# Mutating a nanobody against a Polyangium transcription elongation factor

The target was a transcription elongation factor from Polyangium, possibly a single domain of the full protein. Its binding site combined a helical surface, where aliphatic side chains lay among lysines and arginines, with a proline-rich loop.

Target sequence: MPEKKTIERARQDQREGKAPSTQAGEFVREEIEHVKEGKHGVKNPKQAIAIALSKARRAGVSVPPPAPGKAKERTRRQAKRDLEKGKKEGPLRKKAA

Starting nanobody sequence: EVQLVESGGGLVQPGGSLTLSCAASGFTVSDYLMAWYRQAPGKKRELVAGIVLGDVTLYADSVKGRFTISRDNAKNSVYLQMNSLRAEDTAVYYCAAEGPPGYIGGDEDYWGQGTLVTVSS

Co-folded model of the target and the binder:
Amino acid sequence: MPEKKTIERARQDQREGKAPSTQAGEFVREEIEHVKEGKHGVKNPKQAIAIALSKARRAGVSVPPPAPGKAKERTRRQAKRDLEKGKKEGPLRKKAA
Amino acid sequence: EVQLVESGGGLVQPGGSLTLSCAASGFTVSDYLMAWYRQAPGKKRELVAGIVLGDVTLYADSVKGRFTISRDNAKNSVYLQMNSLRAEDTAVYYCAAEGPPGYIGGDEDYWGQGTLVTVSS
């Protein structure tokens, strides 16, 4: 679960019209700090970043999935599921117009 | 065609500074985890620094406060500013473009050929 301060920072980014990559960066920053607290330094940044992206998407940040042919289909499907969950239930989801 | 071309390596005295550059072609650097790794003789390759979406940076503990990674999207390039160099920083430095699972660039990794940095009196 993302920390409340991470959600608050991402929501402020949304209010300021900042890109989804900036909003997701808040989640990456938190995840890297969690790795540092449990281990000395960041040794596996790919795993930490993957976890952060999933959390951001589930929270409602609209980070696009990888393009077809750029990643395994299982990875693309998981990214899409995370986005769908974030759209329905995420604290950062866009409200209907 | 994907290419990563490192430059800026050389011989430098302890306490000195160097700037490494990595020019990318065939892909957009902002779509990847861009990273610098290094490998000293007889040692395993290790992560030195990385820059990801939202301009979030990360550093190995051994270089924190001395090295700075940066990205210039207009030039499609990544840099490593190395200050306060020590003998133990001697290594071949590699630029890498990595695709964490779910990242927009995909899951392919690309590597440069490396540039040698030697820190010696």
């Amino acid at each position: 679960m993302p920390e409340k301060k991470t959600i608050e920072r991402a929501r402020q980014d949304q209010r300021e019209g900042k890109a989804p990559s900036t909003q997701a960066g808040e989640f990456v920053r938190e995840e890297i700090e969690h790795v540092k607290e449990g281990k000395h330094g960041v040794k596996n940044p790919k795993q930490a970043i993957a976890i952060a992206l999933s959390k951001a998407r589930r929270a409602g940040v609209s980070v696009p999935p990888p393009a077809p042919g750029k990643a395994k289909e299982r990875t693309r499907r998981q990214a899409k599921r995370d986005l769908e969950k974030g759209k329905k239930e995420g604290p950062l989801r866009k409200k209907a117009a | 065609e994907v290419q990563l071309v490192e430059s800026g390596g050389g011989l430098v005295q302890p306490g000195g500074s160097l700037t490494l550059s990595c020019a990318a072609s065939g892909f957009t650097v902002s779509d990847y985890l861009m990273a610098w790794y290094r490998q000293a003789p007889g040692k395993k390759r290790e992560l030195v620094a990385g820059i990801v979406l939202g301009d979030v940076t990360l550093y190995a503990d051994s270089v924190k406060g001395r090295f700075t990674i940066s990205r210039d999207n207009a030039k499609n390039s990544v840099y490593l500013q190395m200050n306060s160099l020590r003998a133990e920083d001697t290594a071949v430095y590699y630029c890498a473009a990595e695709g964490p699972p779910g990242y927009i660039g995909g899951d392919e990794d690309y590597w440069g050929q490396g540039t040698l940095v030697t820190v010696s009196s």

Residues are numbered sequentially along each chain, without an antibody numbering scheme. All structures and binding outcomes described here were computed predictions rather than measurements.

At the start, Leu33 in the binder's first complementarity-determining region (CDR1) rested on target Pro45 and Ile49. CDR2 also reached these residues and lay along the target between Ser21 and Ile32, while CDR3 extended from target Lys46 to the loop around Lys70. In each round a script mutated the best design so far, termed the parent, and only variants predicted to improve on it were carried forward.

## Round 1: proline in place of Tyr103

Proline in place of Tyr103 gave a far worse predicted binder. The CDR3 tyrosine had lain against target Ile49 and Leu53, and the variant could not be placed reliably. Proline removes the aromatic ring and restricts the backbone, either of which may have mattered.

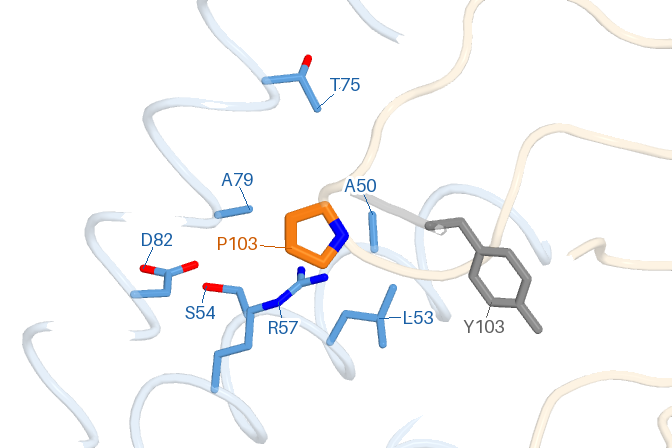
Proline (orange) in place of Tyr103 (gray), overlaid on the parent's pose, with target residues including Ala50, Leu53 and Arg57 in blue. Dashes in these pictures mark polar contacts in a single prediction; some don't hold up in repeat predictions, and the text doesn't count them.

## Round 2: phenylalanine in place of Tyr103

Relative to the parent, phenylalanine in place of Tyr103 was predicted to be detrimental to binding. The ring still met target Ile49 and Leu53, while CDR2 gained contacts with target Val28 and Arg29 but lost Ile32. The tyrosine hydroxyl therefore seemed useful, although the contacts did not show why.

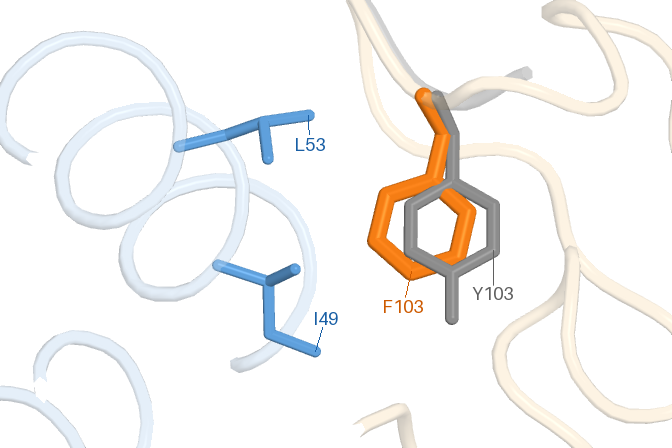
Phenylalanine in place of Tyr103, with target Ile49 and Leu53.

## Round 3: aspartate in place of Leu33

Against the parent, aspartate in place of Leu33 lost heavily on predicted binding. Leucine had covered target Pro45 and Ile49, whereas the variant had no dependable pose. Burying a carboxylate against this nonpolar patch would probably strip it of water without compensation.

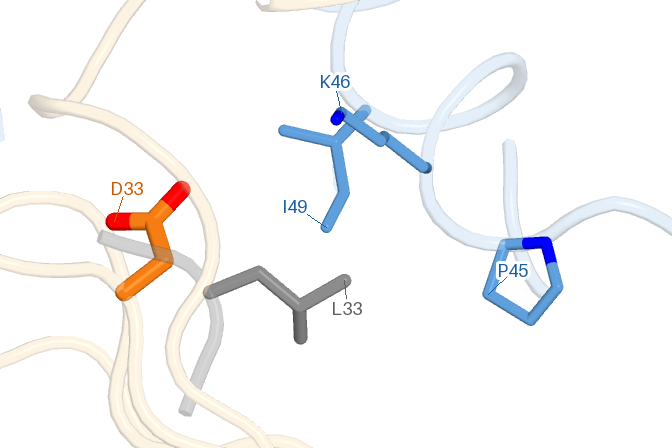
Aspartate in place of Leu33, with target Pro45, Lys46 and Ile49.

## Round 4: arginine in place of Gly99

The effect of arginine in place of Gly99 was to reduce predicted binding. Both residues only grazed target Lys46, but binder Asp107 lost its hydrogen bond to the backbone of target Lys72. The added bulk or positive charge may have disturbed CDR3.

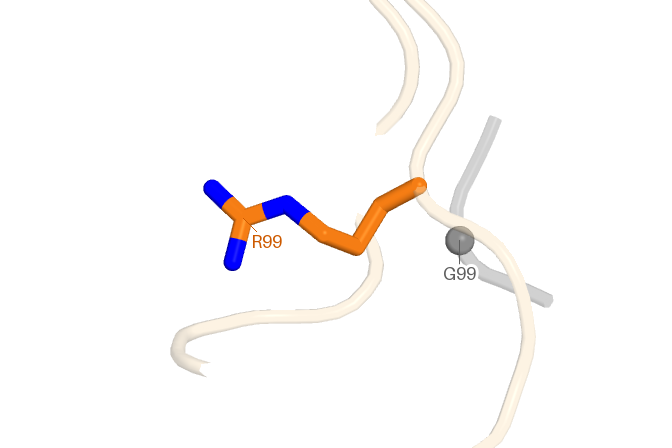
Arginine in place of Gly99, with no target residue near enough to draw.

## Round 5: alanine in place of Gly106, serine in place of Asp107

Alanine in place of Gly106 and serine in place of Asp107 produced a much poorer predicted binder. Glycine had brushed target Pro66, Lys70 and Ala71, but alanine brushed only Lys70. Serine kept the backbone pairing with Lys70 and engaged that residue further, losing aspartate's contacts with Ala71 and Lys72. This narrower hold on the target loop may have been costly, though neither mutation was isolated.

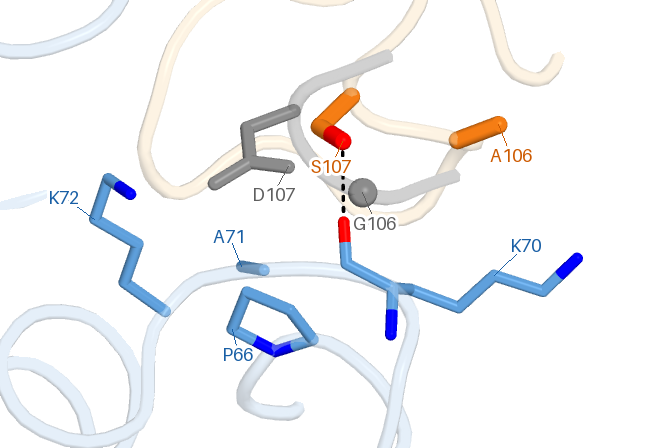
Alanine in place of Gly106 and serine in place of Asp107, with target Pro66, Lys70, Ala71 and Lys72.

## Round 6: histidine in place of Gly105

Histidine in place of Gly105 was computed to be highly detrimental to binding. Contact with target Lys70 remained marginal, yet binder Asp107 lost its hold on target Ala71 and Lys72. Glycine may have permitted a CDR3 conformation that positioned the aspartate.

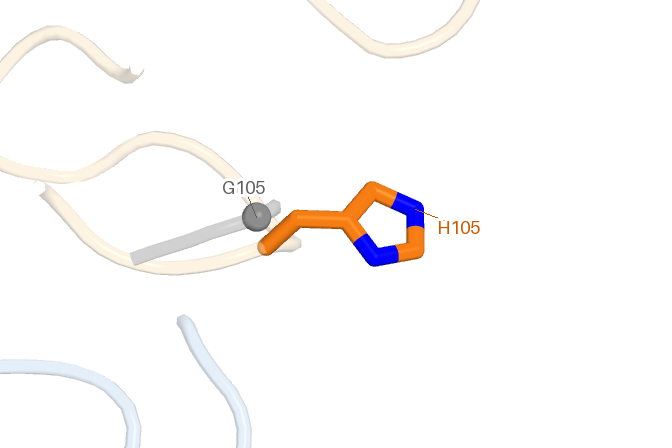
Histidine in place of Gly105, with no target residue within drawing distance.

## Round 7: asparagine in place of binder Leu53, phenylalanine in place of Tyr103

Asparagine in place of binder Leu53, with phenylalanine in place of Tyr103, lost to the parent on predicted binding. Asparagine stayed against target Ser21, and phenylalanine against target Ile49 and Leu53. Because phenylalanine alone had already been unfavorable, the asparagine's effect remained unclear.

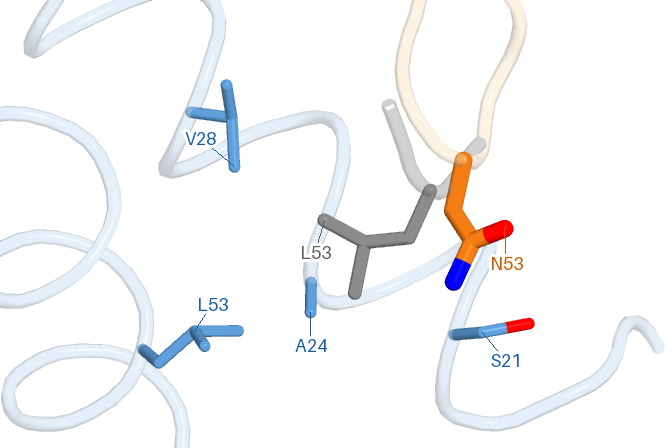
Asparagine in place of binder Leu53, with target Ser21, Ala24, Val28 and Leu53.

## Round 8: proline in place of Gly106

Proline in place of Gly106 sharply reduced predicted binding. Glycine had only skimmed target Pro66, Lys70 and Ala71, yet no convincing complex emerged with proline. Its rigid ring probably conflicted with the backbone shape needed beside binder Asp107.

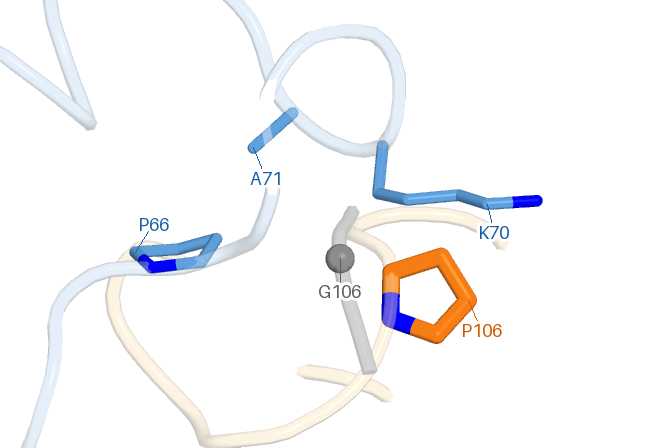
Proline in place of Gly106, with target Pro66, Lys70 and Ala71.

## Round 9: phenylalanine in place of Leu33

Phenylalanine in place of Leu33 gave a better predicted binder, which became the parent. Like leucine, it sat on target Pro45 and Ile49, and binder Val52 now also reached target Val28. The larger hydrophobic side chain plausibly fitted this nonpolar patch more closely.

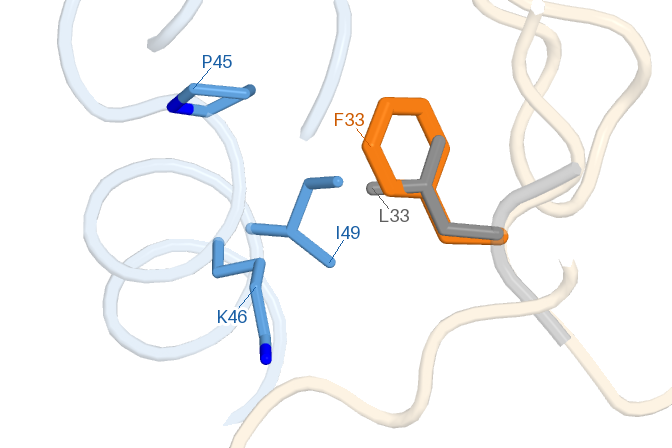
Phenylalanine in place of Leu33, with target Pro45, Lys46 and Ile49.

## Round 10: glycine in place of Leu58, glutamate in place of Asp107

Against the new parent, glycine in place of Leu58 with glutamate in place of Asp107 fell far behind on predicted binding. Leucine had contacted target Ile32, and aspartate the target loop from Lys70 to Lys72. The variant's placement was uncertain, perhaps because glycine removed hydrophobic surface, because glutamate was too long, or both.

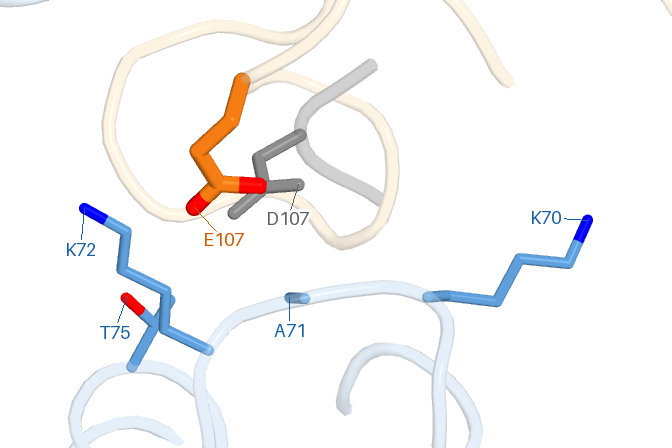
Glutamate in place of Asp107, overlaid on the parent's pose, with target Lys70, Ala71, Lys72 and Thr75.

## Round 11: glutamate in place of Pro100, aspartate in place of Gly105

Glutamate in place of Pro100 with aspartate in place of Gly105 lost by a wide margin on modelled binding. Proline had rested on target Lys46 and Ile49, and glycine had lain near target Lys70. No reliable pose remained. Acids might seem suited to these lysines, but any attraction was apparently outweighed, perhaps by a change in CDR3 shape.

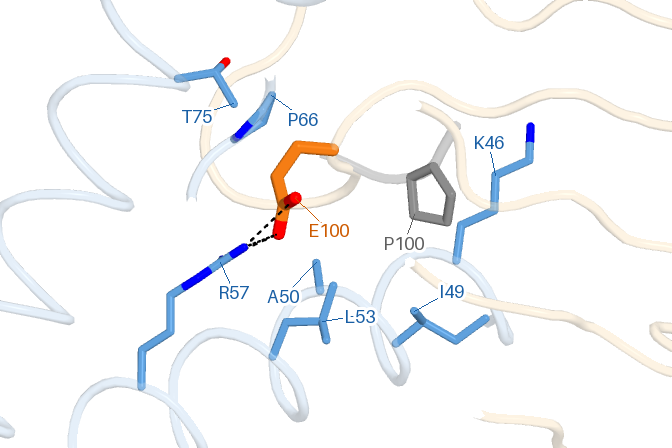
Glutamate in place of Pro100, with target residues including Lys46, Ile49 and Ala50.

## Round 12: tryptophan in place of Phe33, leucine in place of Val52

Together, tryptophan in place of Phe33 and leucine in place of Val52 greatly weakened predicted binding. Tryptophan retained target Pro45 and Ile49 and added Lys46, while leucine kept Ile49 but lost Val28. Enlarging both side chains around target Ile49 may have crowded the interface.

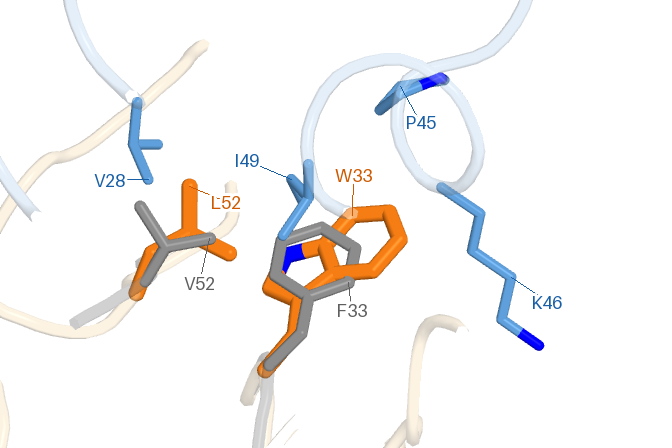
Tryptophan in place of Phe33 and leucine in place of Val52, with target Val28, Pro45, Lys46 and Ile49.

## Round 13: glutamine in place of Val56

Glutamine in place of Val56 made a worse predicted binder. Both residues met target Gly25, Val28 and Arg29, so the contacts alone offered no explanation. A compact nonpolar side chain may have suited this helical face better than a flexible amide.

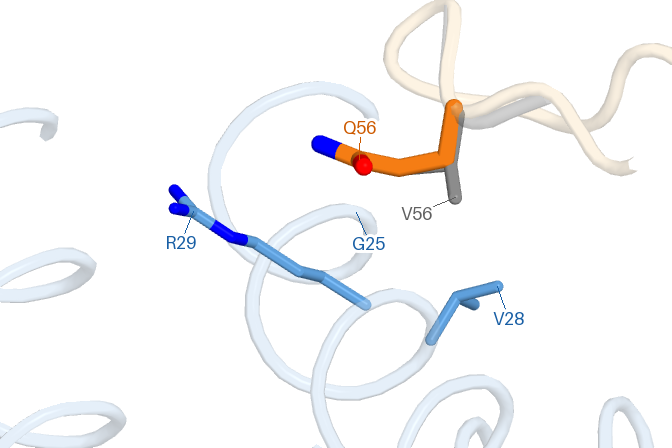
Glutamine in place of Val56, with target Gly25, Val28 and Arg29.

## Round 14: glutamate in place of Gly102

Relative to the parent, glutamate in place of Gly102 was predicted to be severely detrimental. Glycine's backbone hydrogen bond to target Arg57 gave way to a salt bridge with it and packing against target Leu53, Pro66 and Thr75. However, the pose shifted. Despite gains elsewhere, binder Val52, Val56 and Glu98 lost target Ile49, Val28 and Lys46, respectively. Making room for glutamate probably cost more than the salt bridge returned.

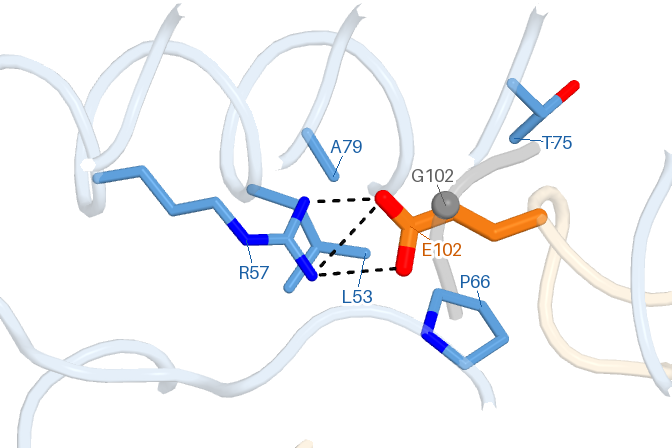
Glutamate in place of Gly102, with target residues including Leu53, Arg57, Pro66 and Thr75.

## Round 15: valine in place of Asp107

Valine in place of Asp107 lost decisively to the parent on predicted binding. Aspartate had hydrogen-bonded to the backbone of target Lys70 and Lys72 and lain against Ala71, whereas valine scarcely reached Lys70. Its branched, nonpolar side chain cannot form hydrogen bonds and may also have hindered the backbone pairing.

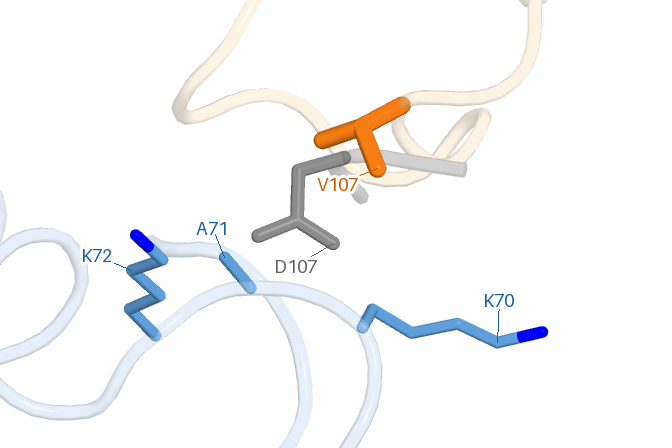
Valine in place of Asp107, with target Lys70, Ala71 and Lys72.

## Round 16: aspartate in place of Gly54, glutamate in place of Gly105

The effect of aspartate in place of Gly54 with glutamate in place of Gly105 was a steep drop in predicted binding. Gly54 had lightly touched target Ser21, Thr22, Gly25 and Arg29, as Gly105 had Lys70. The variant could not be positioned with confidence, suggesting that one or both sites needed glycine's small size or flexibility.

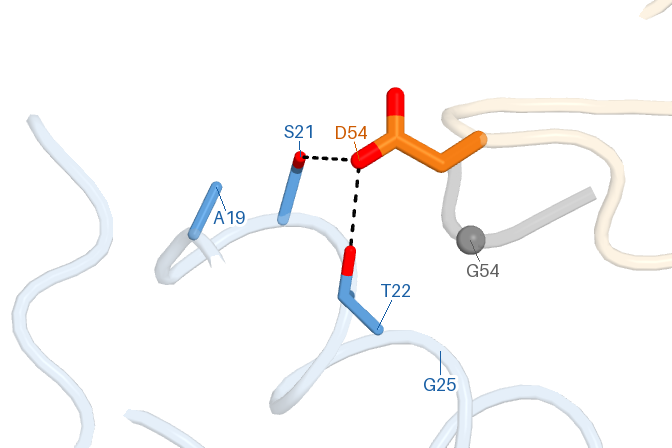
Aspartate in place of Gly54, with target Ala19, Ser21, Thr22 and Gly25.

## Round 17: isoleucine in place of Val56, phenylalanine in place of Pro100

Isoleucine in place of Val56 and phenylalanine in place of Pro100 yielded a far worse predicted binder. Isoleucine kept valine's partners, while phenylalanine retained target Ile49 but exchanged Lys46 for Leu53. Binder Gly99 gained a backbone hydrogen bond to target Lys46, but binder Tyr103 and Val52 lost target Ile49 and Val28, respectively. The new ring may have displaced the tyrosine, although isoleucine could also have contributed.

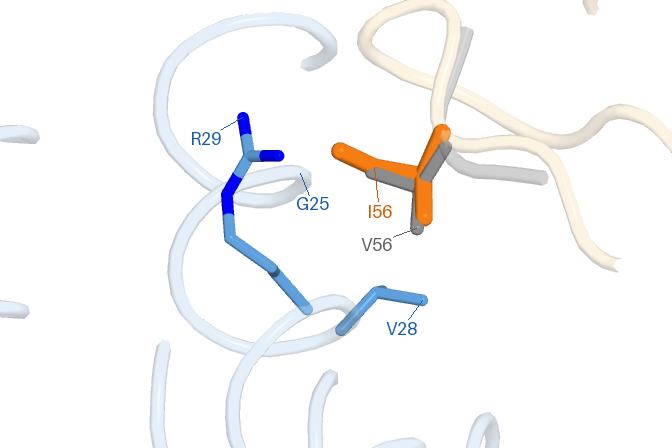
Isoleucine in place of Val56, with target Gly25, Val28 and Arg29.

## Round 18: methionine in place of both Phe33 and Ile104

Methionine in place of both Phe33 and Ile104 was predicted to benefit binding, and both mutations were carried forward. Met33 kept target Pro45 but relinquished Ile49, and Met104 met target Val63, as isoleucine had in the parent. In CDR2, binder Leu53 gained target Val28 as Val52 lost it, and Gly54 formed a backbone-to-backbone hydrogen bond with target Ser21. Flexible hydrophobic side chains may have let the binder settle more favorably, but neither methionine could be credited alone.

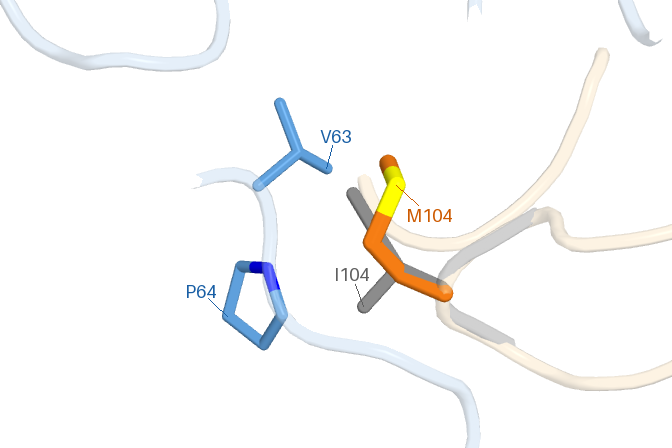
Methionine in place of Ile104, with target Val63 and Pro64.

## Round 19: serine in place of Met104

Against this parent, serine in place of Met104 lost heavily on predicted binding. It gave up target Val63 and only grazed Pro66. Binder Leu53 and Tyr103 gained contact with target Leu53, but CDR2 lost target Ala24 and the hydrogen bond to Ser21. Serine was probably too short and polar to support the binder against the target loop.

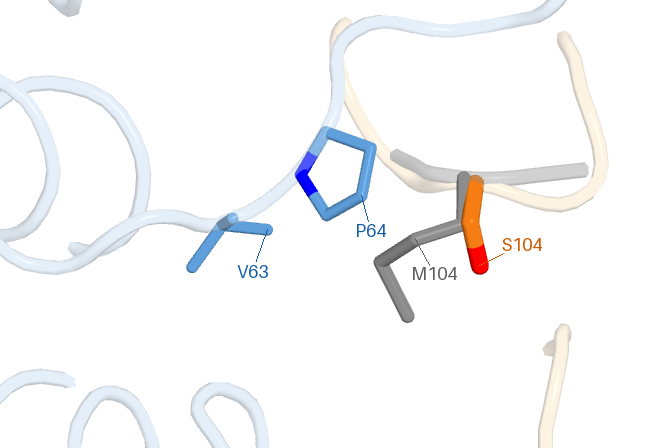
Serine in place of Met104, with target Val63 and Pro64.

## The resulting design and the target's preferences

The best design came from round 18 and differed from the start by methionine in place of both Leu33 and Ile104. It was predicted to bind better than the starting nanobody, with moderate confidence in the modelled interface.

Final sequence: EVQLVESGGGLVQPGGSLTLSCAASGFTVSDYMMAWYRQAPGKKRELVAGIVLGDVTLYADSVKGRFTISRDNAKNSVYLQMNSLRAEDTAVYYCAAEGPPGYMGGDEDYWGQGTLVTVSS

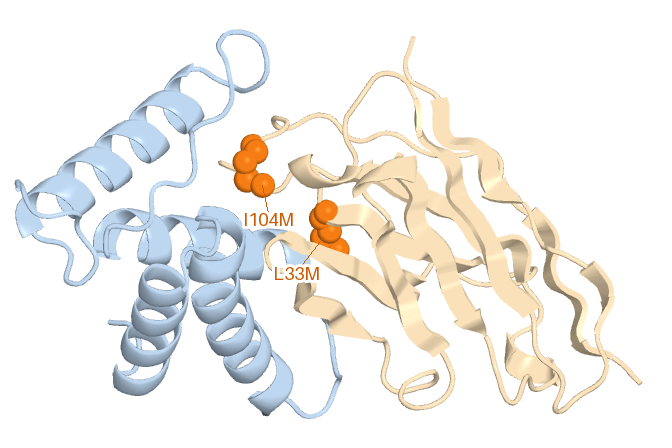
The final complex, with the target in pale blue, the binder in pale orange and the side chains of binder Met33 and Met104 as orange spheres.

On the helical surface, the predictions favored hydrophobic packing. Binder position 33, facing target Pro45, did well with phenylalanine, or with methionine when accompanied by Met104. Valine was preferred to glutamine at position 56, over target Gly25, Val28 and Arg29, and tyrosine to phenylalanine at position 103, beside target Ile49. Binder Val52 and Pro100 also covered Ile49, though they were mutated only alongside other positions. The salt bridge from binder Asp109 to target Lys46 was present at both start and finish but went untested.

At the target loop, the predictions favored a sizeable nonpolar side chain at binder position 104, against target Val63, and aspartate at 107, bonded to the backbone of target Lys70 and Lys72. They also favored retaining the CDR3 glycines at 99, 102, 105 and 106, even where these hardly met the target. They argued against new prolines at 103 or 106, an acid at 33, and enlarging 33 and 52 together. Despite the site's many basic residues, every variant that added a negative charge was predicted to bind far worse, suggesting that close fit and loop shape mattered more here than additional charge pairing.